Researcher: The target, a winged helix DNA-binding domain-containing protein, offers a mostly helical site where greasy and aromatic side chains lie among charged and polar ones. How does an antibody cover the former while satisfying the latter?

Target: MSTDEVIHQSTRLRIMAILHTLDRREALEFTRLKDMVEATHGNLGAHIETLARVGYVDVEKLFVERRPQTRVWATTVGRRAFRSHAAWLRAILDEAEPAADRPQRRTRRRSS

Starting antibody Fv: VH: QVQLVQSGAEVKKPGSSVKVSCKASGYTFTDALINWVRQAPGQGLEYLGIIIPLYGVANYNEKFKGRVTITADKSTSTAYMELSSLRSEDTAVYYCARIFFDLLSATYNMDVWGQGTMVTVSS VL: DVVMTQSPLSLPVTLGQPASISCRSSQSLVNSFGKTQLYWFQQRPGQSPRRLIYQASNRDSGVPDRFSGSGSGTDFTLKISRVEAEDVGVYYCMQLLTPRPTFGQGTKLEIK

Modeller: All structures and binding outcomes here come from computed models of the complex, not from measurements. Numbering is sequential along each chain, rather than by an antibody scheme. Antibody residues are marked heavy or light, and all others belong to the target. Each trial is compared with the baseline, the best design so far.

Researcher: What happens with heavy I50L, heavy L104Q and light L96F?

Modeller: Heavy I50 in CDR-H2 rests on I92, and light L96 grazes W88. Heavy L104 in CDR-H3 lies against R12, T50 and V54, its backbone hydrogen-bonded to Y56. The trial is predicted to weaken binding greatly. No reliable pose emerges, though polar glutamine may be a poor substitute for leucine's nonpolar packing.

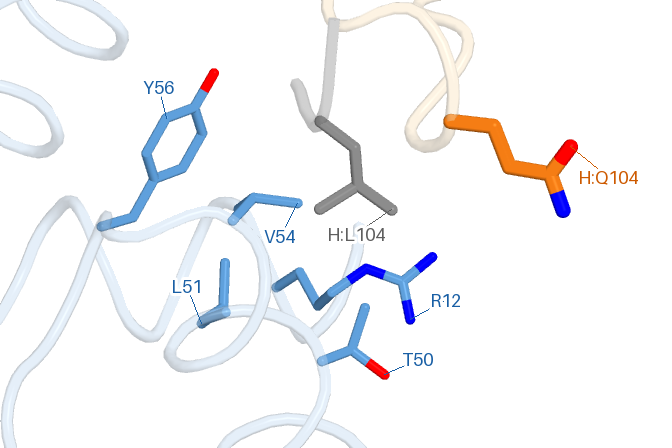
Heavy L104Q is overlaid on the baseline pose, with the old side chain gray, the new one orange and target residues, including R12, T50 and V54, blue. In every panel, a dashed line is a polar contact in that particular model; the text follows the consensus of the predictions, so the two can differ.

Researcher: And heavy I50D, heavy I99A and light F33S?

Modeller: Heavy I50 contacts I92, heavy I99 brushes W88, and light F33 in CDR-L1 covers R80 and A81. Computed binding goes down sharply. The new contacts are uncertain, but all three edits remove hydrophobic surface, and aspartate could put a charge beside I92.

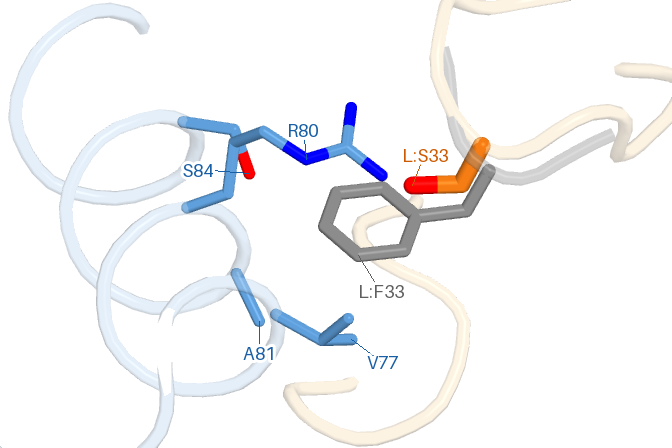
Light F33S is overlaid on the baseline pose near target R80 and A81.

Researcher: What about heavy D31N with heavy L54Q?

Modeller: Heavy D31 in CDR-H1 just reaches Q9 and S10, and heavy L54 in CDR-H2 skims Q9. The pair is expected to reduce affinity substantially. There is no dependable pose, and such faint starting contacts do not explain the loss.

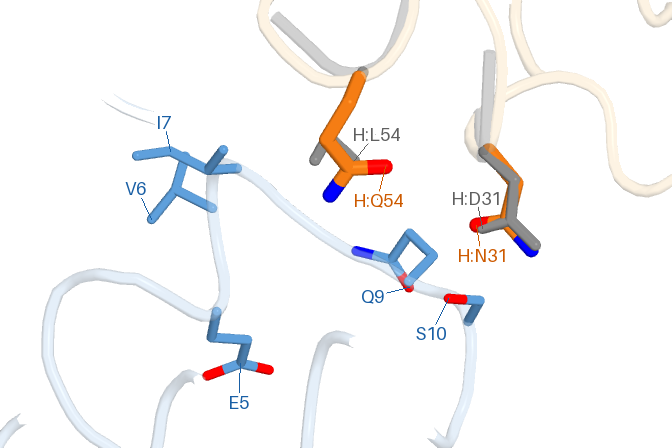
Heavy D31N and heavy L54Q are placed on the baseline pose near target Q9 and S10.

Researcher: How do heavy I52V and light F33D fare?

Modeller: Heavy I52 in CDR-H2 sits on a hydrophobic patch of L89, I92 and L93, while light F33 meets R80 and A81. The modelled interaction gets much weaker, leaving the geometry unresolved. Valine may fall short of the patch, and any attraction between aspartate and R80 may not repay the lost packing.

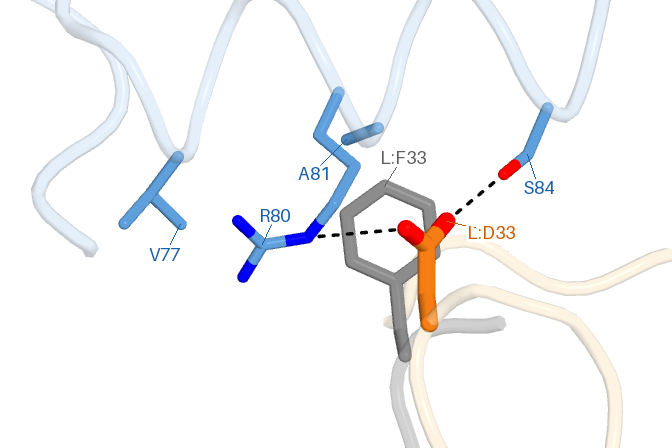
Light F33D is shown with target V77, R80, A81 and S84.

Researcher: What of heavy T30N with heavy I52L?

Modeller: Heavy T30 grazes Q9, and heavy I52 spans L89, I92 and L93. Computed binding goes down. Heavy N30 has no stable contact, and heavy L52 keeps only L89. Heavy L33 loses L89, although the light L96 backbone gains a hydrogen bond to W88. Leucine's different branching probably fits the patch less well, but that edit is not isolated.

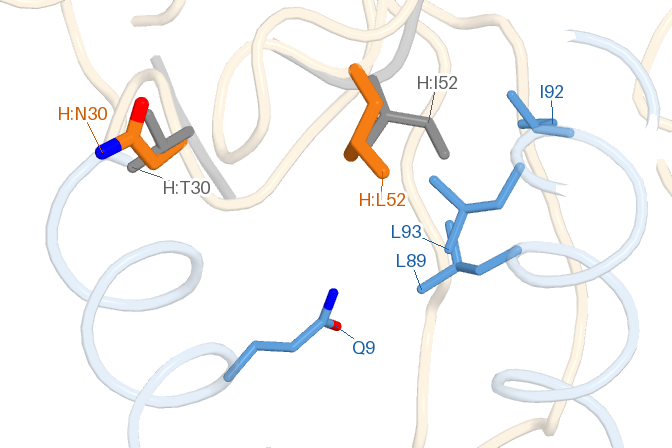
Heavy I52L and heavy T30N appear with target Q9, L89, I92 and L93.

Researcher: And heavy L103W with light P99F?

Modeller: Heavy L103 in CDR-H3 nestles against R12, L13 and Y56, with a backbone hydrogen bond to Y56. Light P99 in CDR-L3 touches W88, A91 and I92. The combination is predicted to be strongly deleterious. Without a trustworthy pose, I can only suggest that the large rings crowd spaces already filled.

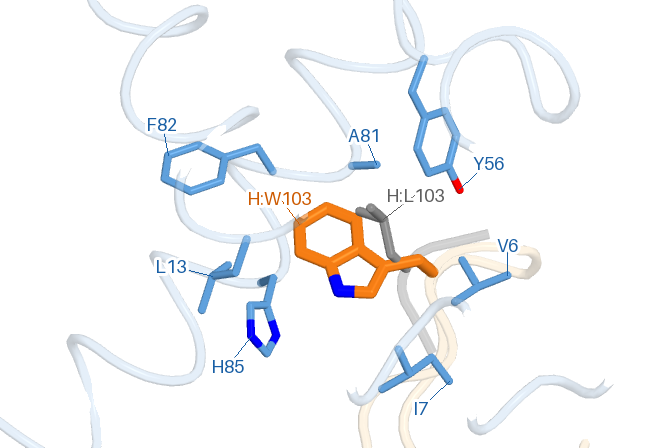
Heavy L103W is shown among target L13, Y56, A81, F82 and H85.

Researcher: What follows from heavy F101V, heavy L104V and light L97G?

Modeller: Heavy F101 in CDR-H3 lies against L13 and H85, heavy L104 against R12, T50 and V54, and light L97 at the edge of W88. These edits are expected to reduce affinity greatly. No clear arrangement is predicted, but every side chain shrinks, plausibly leaving gaps.

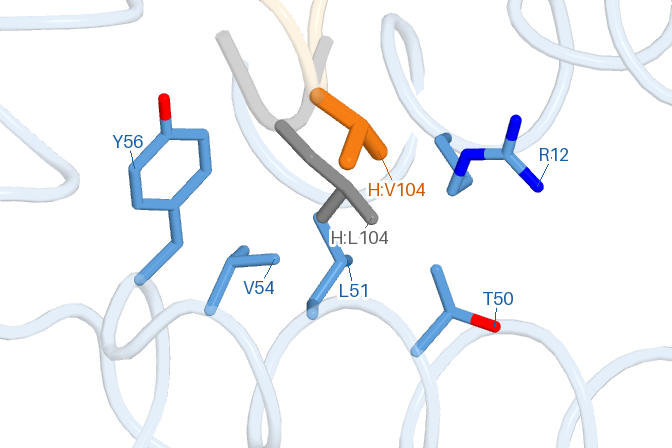
Heavy L104V appears beside target R12, T50, V54 and Y56.

Researcher: How about heavy I99V, heavy Y108F and light K35Y?

Modeller: Heavy I99 brushes W88, and light K35 has no consistent partner. Heavy Y108 in CDR-H3 contacts H85 and W88, hydrogen-bonding to both the side chain and backbone of H85. Computed binding falls steeply, with no settled pose. Phenylalanine lacks tyrosine's hydroxyl, so lost hydrogen bonding is a candidate cause, though the other edits may contribute.

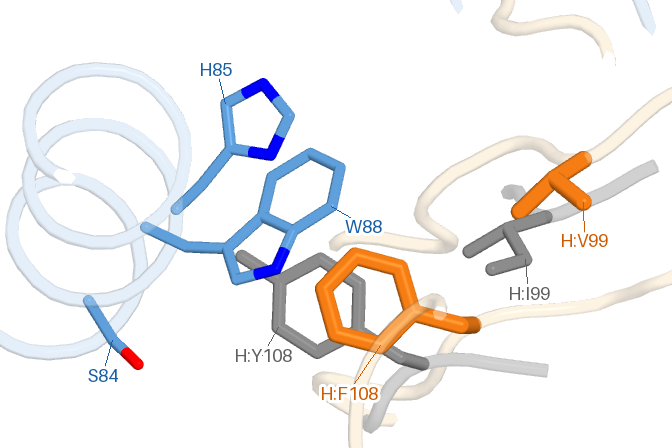
Heavy Y108F and heavy I99V are drawn with target S84, H85 and W88.

Researcher: And heavy T30Q, heavy L104Y and light T98I?

Modeller: Heavy T30 and light T98 only skim Q9 and W88 respectively, while heavy L104 occupies its site by R12, T50 and V54. The trial is predicted to weaken binding. Its contacts cannot be assigned reliably; tyrosine might retain some nonpolar packing yet be awkwardly shaped for leucine's place.

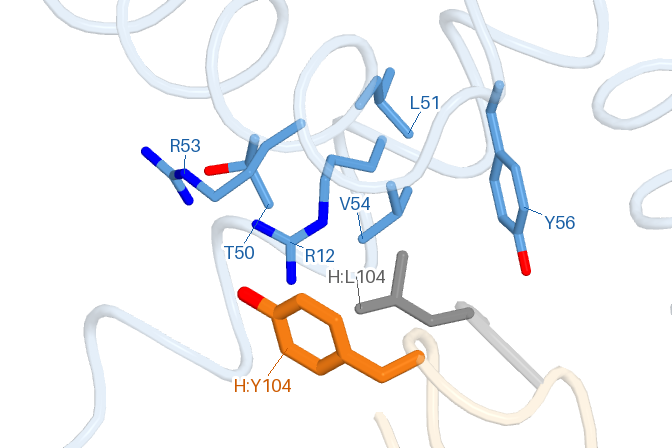
Heavy L104Y is shown near target R12, T50, R53 and V54.

Researcher: What do heavy L104D and light F33Y do?

Modeller: The old side chains cover separate patches, heavy L104 on R12, T50 and V54, and light F33 on R80 and A81. The modelled interaction gets far weaker, and its geometry is uncertain. Despite nearby R12, stripping water from aspartate may cost too much. The added hydroxyl's effect cannot be separated out.

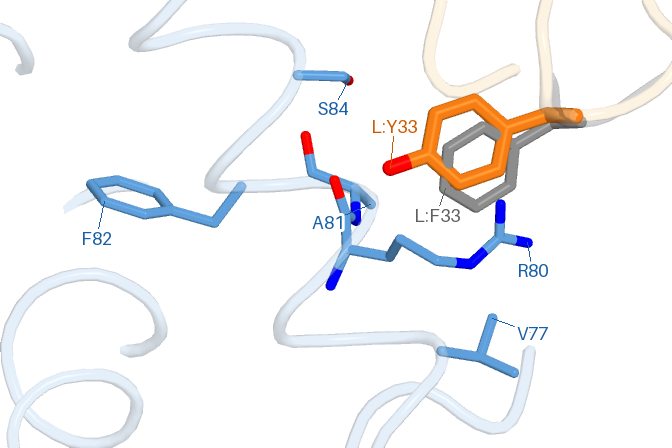
Light F33Y is overlaid on the baseline pose beside target V77, R80 and A81.

Researcher: What about heavy F100W, heavy F101Y and light S32F?

Modeller: Heavy F100 in CDR-H3 has no lasting contact, heavy F101 meets L13 and H85, and the backbone of light S32 in CDR-L1 hydrogen-bonds to R80. Together the edits are predicted to strengthen binding, and all three enter the baseline.

Heavy W100 reaches M1 and Q9. Heavy Y101 keeps the old packing and adds a hydrogen bond to the A81 backbone, while light F32 lies against R80. Heavy L103 also gains A81, although heavy Y108 loses its bond to the H85 backbone. Broader ring surfaces and a satisfied hydroxyl probably help, but no single edit can take the credit.

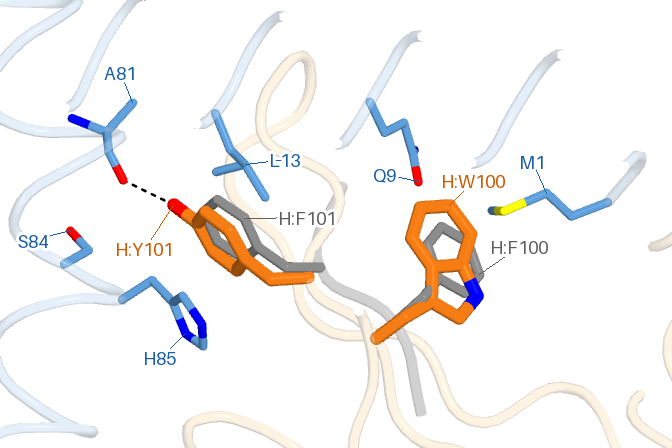
Heavy F101Y and heavy F100W appear with target M1, Q9, L13, A81 and H85.

Researcher: How does heavy Y27F with heavy L104K compare?

Modeller: In this baseline, heavy Y27 in CDR-H1 touches V6. Heavy L104 contacts R12 and T50 and keeps its backbone bond to Y56. The pair is predicted to be highly deleterious. No credible pose results, but lysine would bring a positive charge near R12, which could repel it.

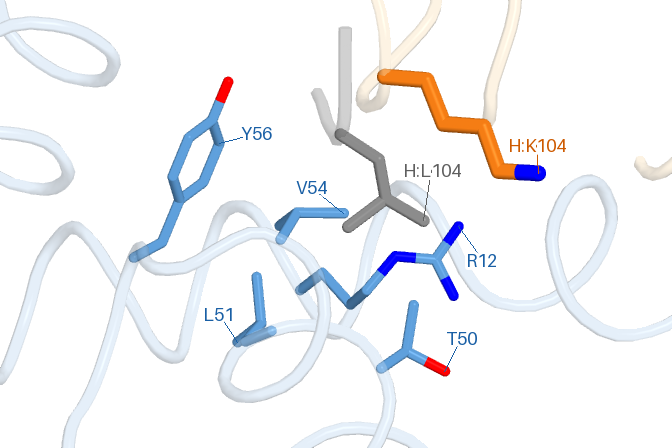
Heavy L104K is drawn with target R12, T50, V54 and Y56.

Researcher: And heavy L54A with light Q37A?

Modeller: Neither heavy L54 in CDR-H2 nor light Q37 in CDR-L1 touches the target consistently in the baseline. The pair is expected to enhance affinity, and both edits are carried forward.

The alanines make no steady contacts either. Elsewhere, heavy W100 gains V6 and the heavy L103 backbone hydrogen-bonds to Q9, while heavy Y27 loses V6 and light F33 loses R80. Smaller side chains may let the loops settle differently, but the contacts offer no direct explanation.

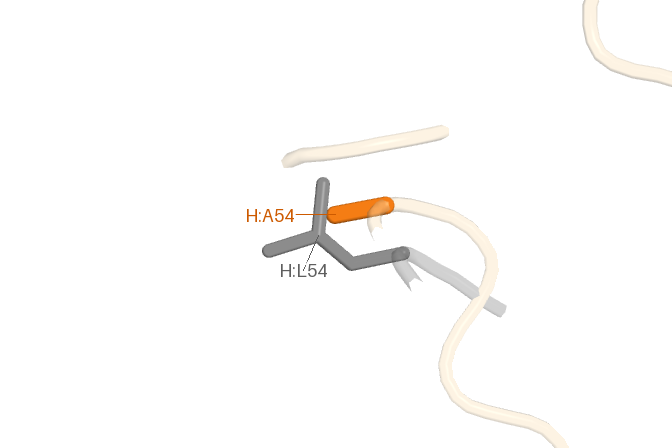
Heavy L54A is shown with no target residue close enough to draw.

Researcher: What comes of heavy I50Y, heavy V57F and heavy R98F?

Modeller: Heavy I50 now only grazes W88, heavy V57 in CDR-H2 rests on L93, and heavy R98 in CDR-H3 forms a salt bridge with D4. Computed binding drops a long way, and the pose is unresolved. Phenylalanine cannot keep that charge pair, and two new rings may overcrowd CDR-H2.

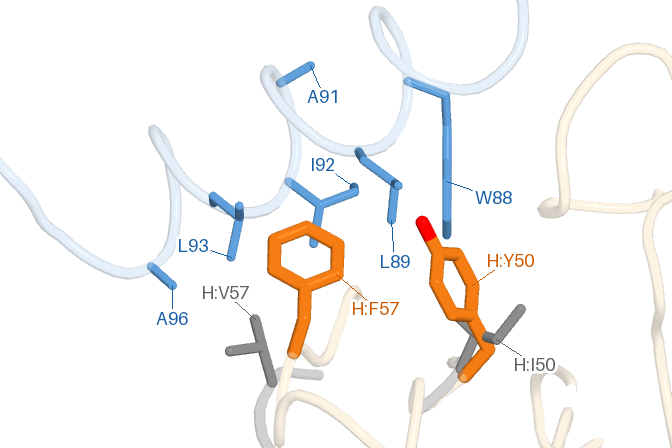
Heavy V57F and heavy I50Y are placed on the baseline pose near target W88, I92 and L93.

Researcher: How about heavy A106F with light F32W?

Modeller: Heavy A106 in CDR-H3 lies just within reach of Y56 and A81, and light F32 leans on R80. This trial is predicted to weaken binding severely. There is no dependable structure to inspect, but enlarging both residues may overfill the space around R80 and A81.

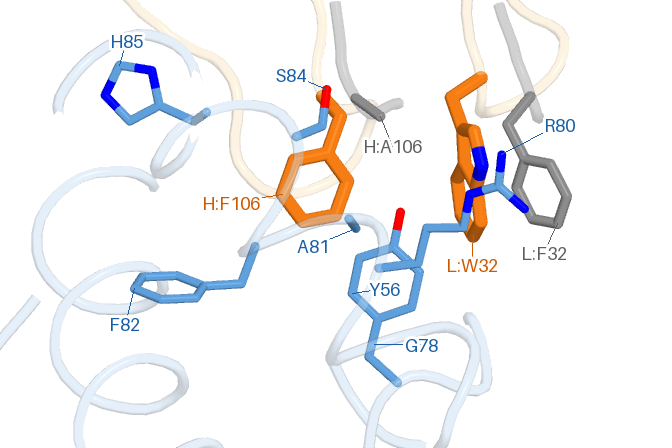
Light F32W and heavy A106F are overlaid on the baseline pose near target Y56, R80 and A81.

Researcher: And heavy R98G, heavy L103V and light P99G?

Modeller: Heavy R98 pairs with D4, and light P99 sits on W88. Heavy L103 contacts R12, L13, M16, Y56 and A81, with backbone hydrogen bonds to Q9 and Y56. The modelled interaction gets much weaker.

The pose shifts, the salt bridge disappears, and light G99 scarcely reaches W88. Heavy V103 loses both hydrogen bonds and the Y56 packing. Heavy D31 loses a hydrogen bond to S10, heavy I52 its packing against W88, and heavy W100 its packing against Q9. New contacts from heavy V2 to T3 and V6 apparently cannot compensate. Shorter side chains and flexible glycines probably loosen several anchors at once.

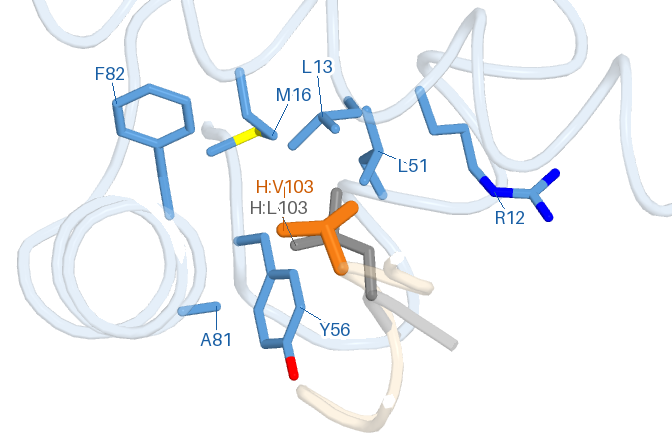
Heavy L103V appears among target R12, L13, M16, Y56 and A81.

Researcher: What happens with heavy D102Y and light T98M?

Modeller: Heavy D102 in CDR-H3 hydrogen-bonds to Q9, and light T98 in CDR-L3 now rests against W88. The edits are expected to reduce affinity considerably. The new geometry is unclear, but longer replacements could disrupt both close contacts.

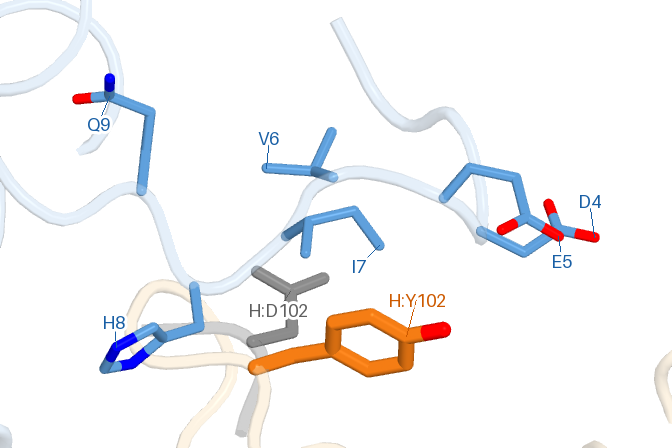
Heavy D102Y is shown with target residues D4 through Q9.

Researcher: Which design comes out best overall?

Modeller: The one carrying heavy L54A, heavy F100W, heavy F101Y, light S32F and light Q37A. Its predicted binding is far stronger than the starting design's, and its interface is modelled with confidence.

Final design: VH: QVQLVQSGAEVKKPGSSVKVSCKASGYTFTDALINWVRQAPGQGLEYLGIIIPAYGVANYNEKFKGRVTITADKSTSTAYMELSSLRSEDTAVYYCARIWYDLLSATYNMDVWGQGTMVTVSS VL: DVVMTQSPLSLPVTLGQPASISCRSSQSLVNFFGKTALYWFQQRPGQSPRRLIYQASNRDSGVPDRFSGSGSGTDFTLKISRVEAEDVGVYYCMQLLTPRPTFGQGTKLEIK

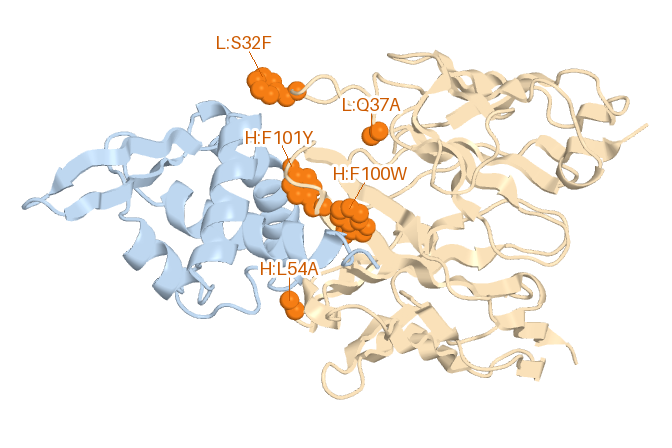
The whole final complex shows the target in pale blue and the antibody in pale orange, with side chains that differ from the start as orange spheres.

Researcher: So what does this target want from a binder?

Modeller: The predictions favor a CDR-H3 that combines close packing with specific polar contacts. That means leucine at heavy 103 against R12, L13, M16 and Y56, and at heavy 104 against R12 and T50, with both backbones bonded to Y56. Heavy W100 covers E5, V6 and Q9, while tyrosines at heavy 101 and heavy 108 supply rings and hydrogen bonds around A81 and H85. Heavy R98, heavy D102 and heavy D31 provide polar partners for D4, Q9 and S10 respectively.

Along the helix from W88 to L93, the models favor compact nonpolar residues: heavy L33, heavy I52, heavy V57 and light P99. Phenylalanines at light 32 and light 33 suit the surface around V77, R80 and A81, and alanines at heavy 54 and light 37 are favored as a pair.

The predictions argue against charge or a changed shape at heavy 104, trimming the packed side chains, removing polar partners, and adding bulk where the fit is already close. Because every trial combines edits, each preference at a single position remains an inference.